# Nanobody variants against a DUF3263 domain-containing protein

The target is a DUF3263 domain-containing protein from Nocardioides.

Target sequence: MEAITEGLTEFDREILELERQWWKYPAAKESAIRERWDISATRYYQLLNVLIDRPEALEYDPMLVRRLHRVRDARRDRRSQDRALST

Starting nanobody, numbered sequentially along the chain: EVQLVESGGGLVQAGESLRLSCAASGSIADAVKLGWYRQPPGKQREGVAAIYIDGDISYAESVKGRFAISKANAKNTVYLQMNSLRPEDTAVYYCKVSNTGGSYWGQGTQVTVSS

Computed backbone of the complex, before any changes:
Amino acid sequence: MEAITEGLTEFDREILELERQWWKYPAAKESAIRERWDISATRYYQLLNVLIDRPEALEYDPMLVRRLHRVRDARRDRRSQDRALST
Amino acid sequence: EVQLVESGGGLVQAGESLRLSCAASGSIADAVKLGWYRQPPGKQREGVAAIYIDGDISYAESVKGRFAISKANAKNTVYLQMNSLRPEDTAVYYCKVSNTGGSYWGQGTQVTVSS
């Protein structure tokens, strides 16, 4: 919890560990998230997005966090392009 | 393993209020999700209200403005304040706690609202 600790919580570290795993199918990842924590994929990515912008996350695993930033940027670009191609 | 015990259910008239409590056998401070669910007679269990680890709160549309979820970390207890109760709110109410170790359910408390 943010108010209790200044570093990463156990949940924060578990999110990052889950992101290190290779997920062949997005649906399998989303199912694991639901089974493990009872949260939606949308909620999960909201939490992840906040987490990877924290300095503590970068300190914990710089290469993972940089990769996750690139993935987020690619999603933003694809979403913008998909919206531009919509009829 | 977290054990959960709900209390505060009962029989009330429409328009009245009830406050449900859910006492946890362990800490809820680091819970990923704290939730109240209900199972109306002859229907599937449905979500009512939830608090997430980031402090965000969600409600089912049918209870917005009438129900309020809260927690007391020091008491390891989750609450559901239910105001302006309607016969349609009649159900067994369940508490659910999800943490890094898993999800845990209480055994439920009956709420019956007569018109």

All structures and binding effects here were predicted by computation rather than measured at the bench.

## 1. D30S+I53R

In the starting nanobody, D30 in CDR1 had no stable contact, while I53 in CDR2 lay against target F11 and L47. Swapping both was expected to reduce affinity. No reliable binding pose emerged. Arginine may have suited that hydrophobic patch poorly, though its effect was not isolated.

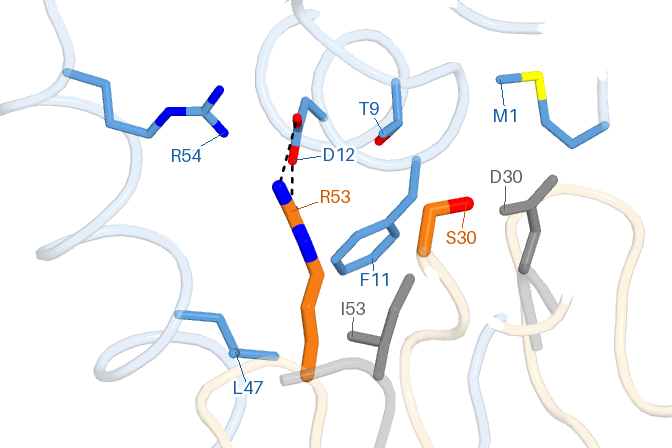
I53R and D30S near target T9, F11 and L47, with old side chains gray, new ones orange and target residues blue. Dashes in these pictures mark polar contacts in a single prediction; the text follows the consensus of the predictions, so the two can differ.

## 2. A29L+V32F+Y52N

In CDR1, A29 made no steady contact and V32 rested on target F11 and W37; Y52 in CDR2 met target I39 and R43. Affinity was expected to fall relative to the start. The complex could not be modelled confidently, perhaps because phenylalanine crowded the target's aromatics or asparagine covered less surface than tyrosine.

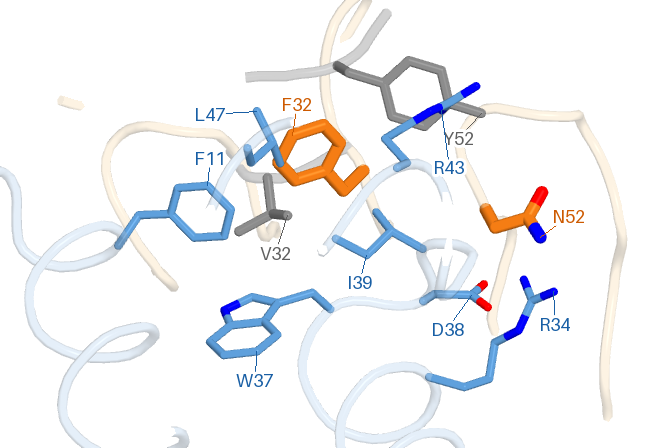
V32F and Y52N with target F11, W37, I39 and R43.

## 3. S103L

S103 in CDR3 only grazed target R36 and D38. Leucine there was expected to enhance affinity greatly, and this candidate became the incumbent. L103 packed against target W37, and binder S98 gained a hydrogen bond to that residue's backbone. Covering the tryptophan with a hydrophobic side chain probably helped seat the loop.

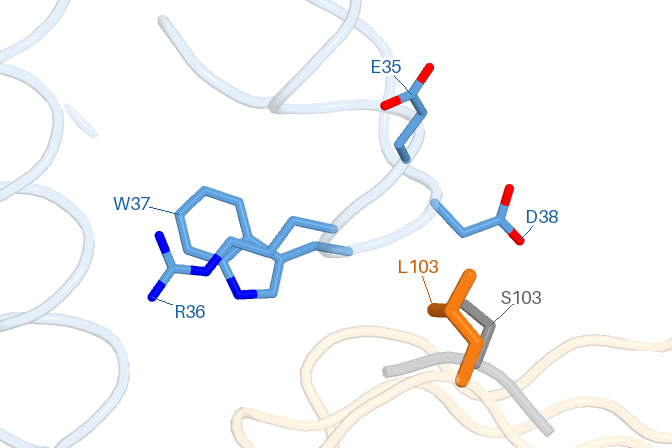
S103L beside target R36, W37 and D38.

## 4. V32T+Y52F+T100K

Alongside V32 and Y52, on their hydrophobic partners, this candidate changed T100 in CDR3, which touched target E10, F11 and E14 and hydrogen-bonded to E10. A large reduction in affinity was expected. Without a trustworthy pose the cause stayed unclear, but offering lysine to the glutamates did not rescue the combination.

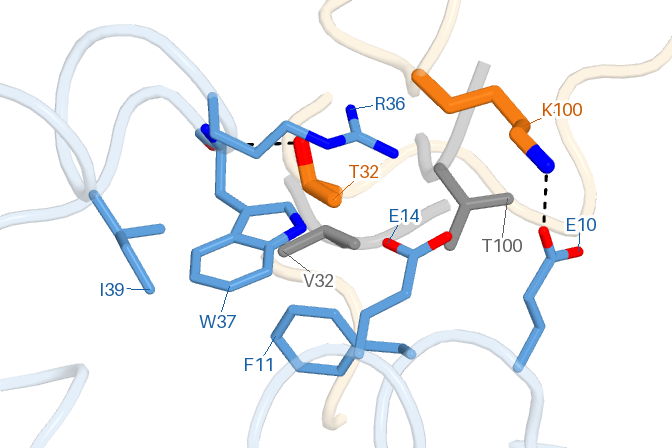
T100K and V32T near target E10, F11, E14 and W37.

## 5. D54Q+T100N

D54 in CDR2 leaned on target L47, and T100 spanned target E10, F11 and E14. The pair of swaps was expected to reduce affinity sharply. Q54 kept L47, whereas N100 held E14 and hydrogen-bonded to target W37 but lost E10 and F11. Those losses suggested position 100 as the likelier cause.

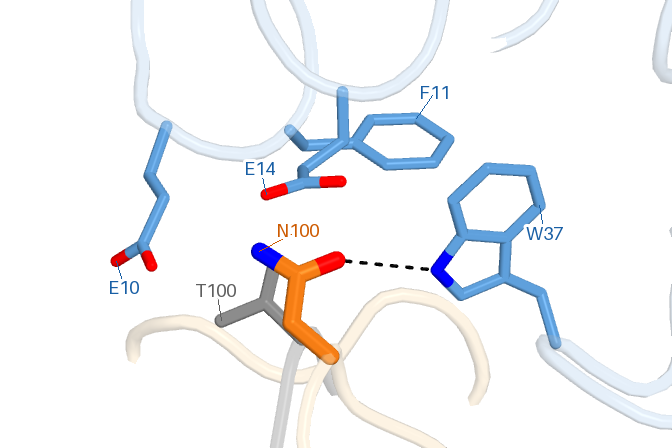
T100N with target E10, F11, E14 and W37.

## 6. S98M

S98 in CDR3 sat against target W37 and hydrogen-bonded to its backbone. With methionine, expected affinity dropped far below the incumbent's. No convincing pose remained, probably because the longer side chain had no room where the loop approached the target so closely.

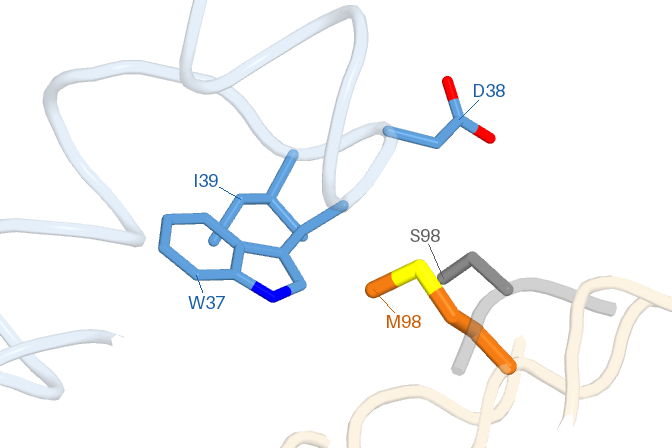
S98M near target W37, D38 and I39.

## 7. T100Q

This swap isolated T100, with its packing on target E10, F11 and E14 and its hydrogen bond to E10. It was expected to reduce affinity substantially. Q100 still touched E10 and F11 and made a backbone hydrogen bond to target R36, but lost E14 and the bond to E10. Compact, branched threonine apparently fitted this partly acidic, partly aromatic spot better.

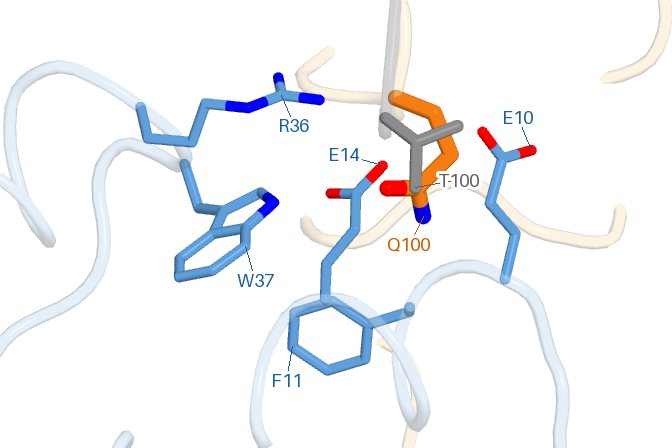
T100Q among target E10, F11, E14, R36 and W37.

## 8. K33R+I53L+S98T

K33 in CDR1 touched target D38 and I39, forming a salt bridge with D38 and a hydrogen bond to its backbone. I53 met target F11, and S98 met target W37. Together the swaps were expected to reduce affinity severely. Each was conservative, yet no dependable pose was found, suggesting that shape mattered at one or more of these sites.

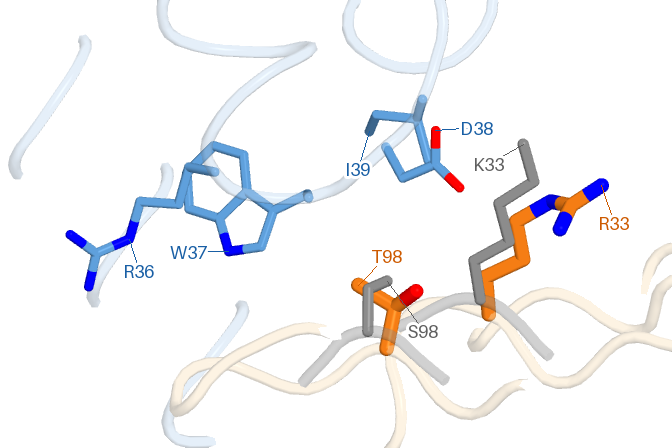
K33R and S98T beside target W37, D38 and I39.

## 9. D30L+K96H

D30 had no lasting contact, while K96 in CDR3 formed a salt bridge with target D38. This candidate was expected to enhance affinity and took over as incumbent, retaining L103. H96 packed against D38 with a hydrogen bond in place of the bridge, and L30 brushed target T9. Removing a negative charge near an acidic target surface may have helped, but neither swap was tested alone.

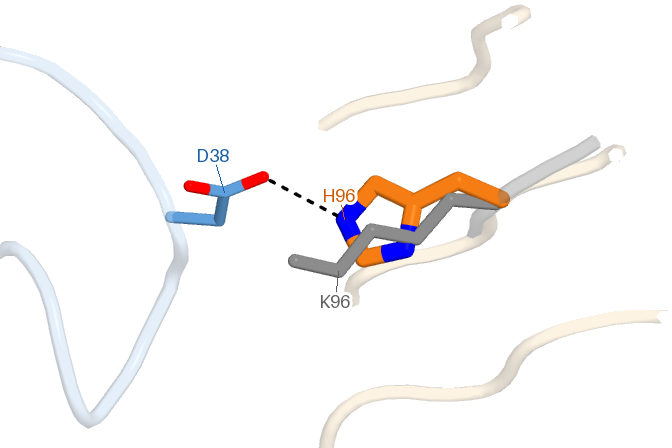
K96H next to target D38.

## 10. S98A

This swap removed the hydroxyl from S98, which touched target W37 and hydrogen-bonded to its backbone. Expected affinity was essentially unchanged, so the incumbent kept serine. A98 lost the bond but preserved the packing. Set beside methionine, this suggested that small size mattered more than hydrogen bonding.

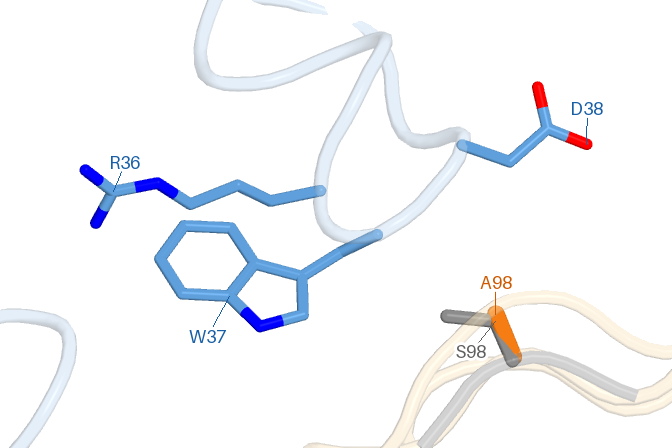
S98A with target R36, W37 and D38.

## 11. V32P+S58F

V32 lay on target F11 and W37, and S58 in CDR2 just reached target R43. The swaps were expected to reduce affinity considerably. P32 kept both aromatics, while F58 found no steady partner. Elsewhere in the binder, L30 settled on target T9 and D54 formed a salt bridge with R43, but T100 lost F11. Proline may have distorted CDR1, though the contacts gave no clear explanation.

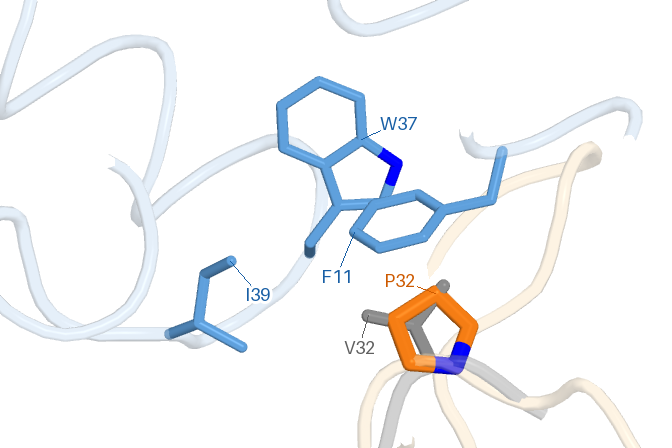
V32P near target F11, W37 and I39.

## 12. L30Y+Y52S

L30 lightly touched target T9, while Y52 covered target I39 and R43. Here a steep fall in affinity was expected. Y30 only skimmed target E2 and A3, and S52 hardly reached R43. Binder K33 picked up I39, and binder D54 and D56 gained contacts with R43, but these probably could not replace the aromatic ring at 52.

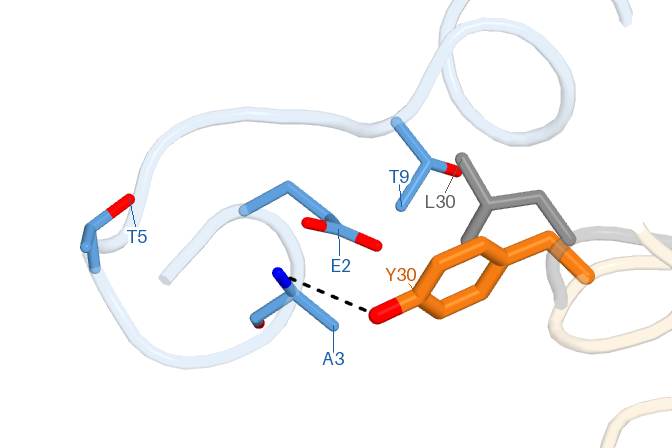
L30Y with target E2, A3, T5 and T9.

## 13. D56S+S98N

D56 in CDR2 formed a salt bridge with target R43, and S98 nestled against target W37. Changing both was expected to reduce affinity heavily. The pose became uncertain. Losing the charge pair, enlarging residue 98, or both could have been responsible.

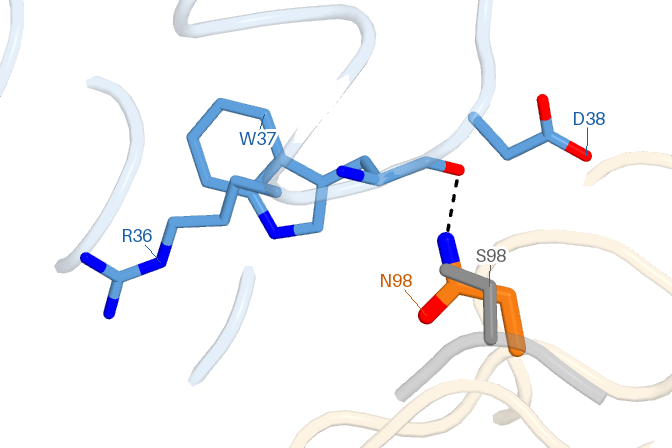
S98N beside target R36, W37 and D38.

## 14. V32I+D54Y+T100N

V32 contacted target F11 and W37, D54 contacted target L47, and T100 contacted target E10, F11 and E14. Expected affinity came out much lower than the incumbent's. I32 kept its partners, Y54 kept L47 and added target V50 and a hydrogen bond to target D12, and binder L103 reached target D38. However, N100 lost E14 and binder S98 no longer packed on W37, so a disturbed CDR3 may have outweighed the gains.

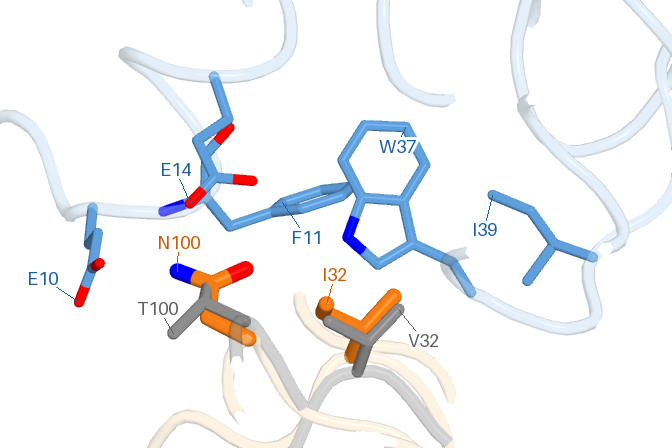
T100N and V32I among target E10, F11, E14 and W37.

## 15. H96K+N99R+G101Y

All three swaps lay in CDR3, where H96 hydrogen-bonded to target D38, N99 grazed target R36 and W37, and G101 had no steady contact. The combination was expected to enhance affinity and became the incumbent. K96 restored the salt bridge, R99 remained peripheral, and Y101 packed on target E10 and E14, hydrogen-bonding to E14. Binder L30, K33 and I53 also gained target I4, I39 and L47, respectively. Tyrosine's ring and hydroxyl plausibly suited the glutamates, although the credit could not be divided.

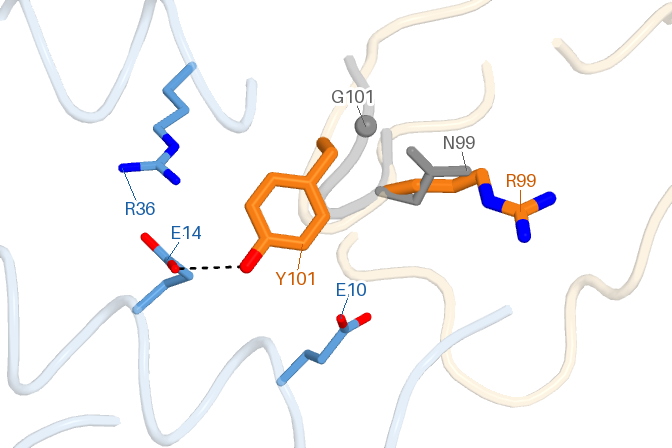
G101Y and N99R near target E10, E14 and R36.

## 16. K33R+Y101M+L103F

K33 held target D38 and I39, Y101 engaged target E10 and E14, and L103 covered target W37. Replacing all three was expected to reduce affinity markedly. No credible pose was obtained. Methionine lacked tyrosine's hydroxyl, and the other two swaps added bulk, so any of them might have disturbed the fit.

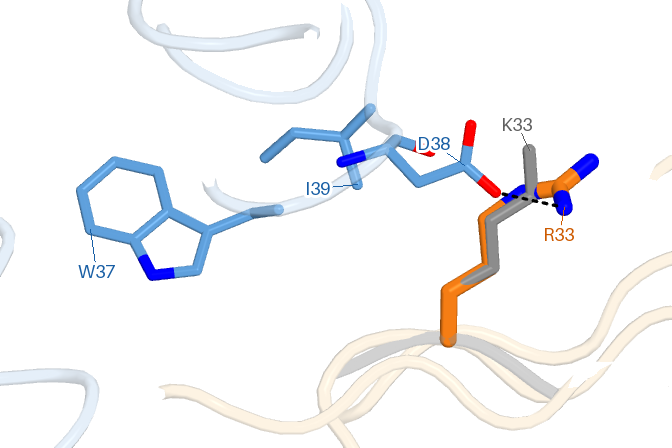
K33R with target W37, D38 and I39.

## 17. I53V+D54H

I53 rested on target F11 and L47, and D54 on L47. The expected result was a major reduction in affinity. Both new residues kept those partners, and only binder L30's contact with target I4 disappeared. The contacts did not account for so large a change.

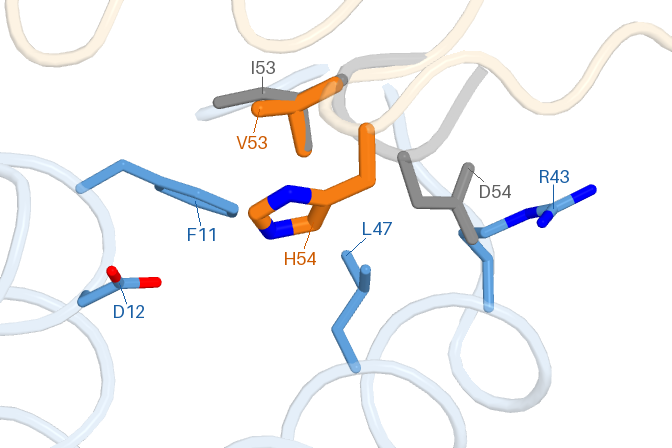
I53V and D54H near target F11, D12, R43 and L47.

## The final design and what the target wants

Candidate 15 was the best overall, carrying D30L+N99R+G101Y+S103L, with position 96 back to its original lysine. Its interface was modelled confidently, and its expected affinity was far above the start's.

Final nanobody: EVQLVESGGGLVQAGESLRLSCAASGSIALAVKLGWYRQPPGKQREGVAAIYIDGDISYAESVKGRFAISKANAKNTVYLQMNSLRPEDTAVYYCKVSRTYGLYWGQGTQVTVSS

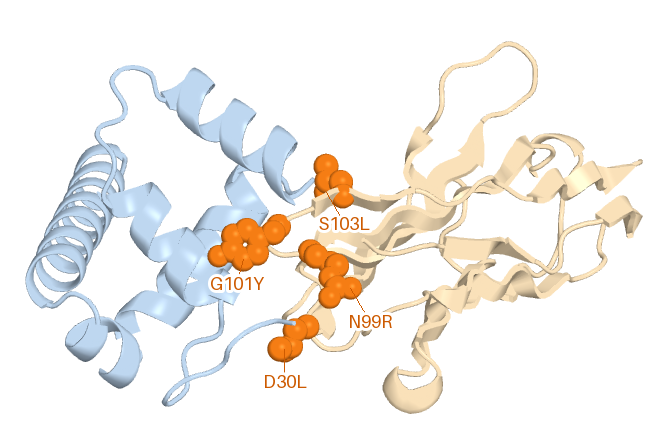
The final complex, with the target pale blue, the binder pale orange and side chains that differ from the start as orange spheres.

The predictions favored aliphatic cover for target F11, W37 and L47, supplied by binder V32, I53 and L103, with L103 the only gain traced to a single swap. Around that patch they favored complementary polar groups: binder K33, Y37 and K96 around target D38, with histidine also workable at 96, and binder D56 opposite target R43. Binder Y52 provided a ring against target I39 and R43, while L30 met the target's N-terminal loop.

In CDR3, the preferred pattern was serine or alanine at 98, threonine at 100 and tyrosine at 101 against target E10 and E14. The predictions argued most directly against bulk at 98 and a longer side chain at 100. Every candidate that altered binder V32, K33, Y52, I53 or D54 also fared worse, though always with several swaps at once, making those positions ones to change cautiously.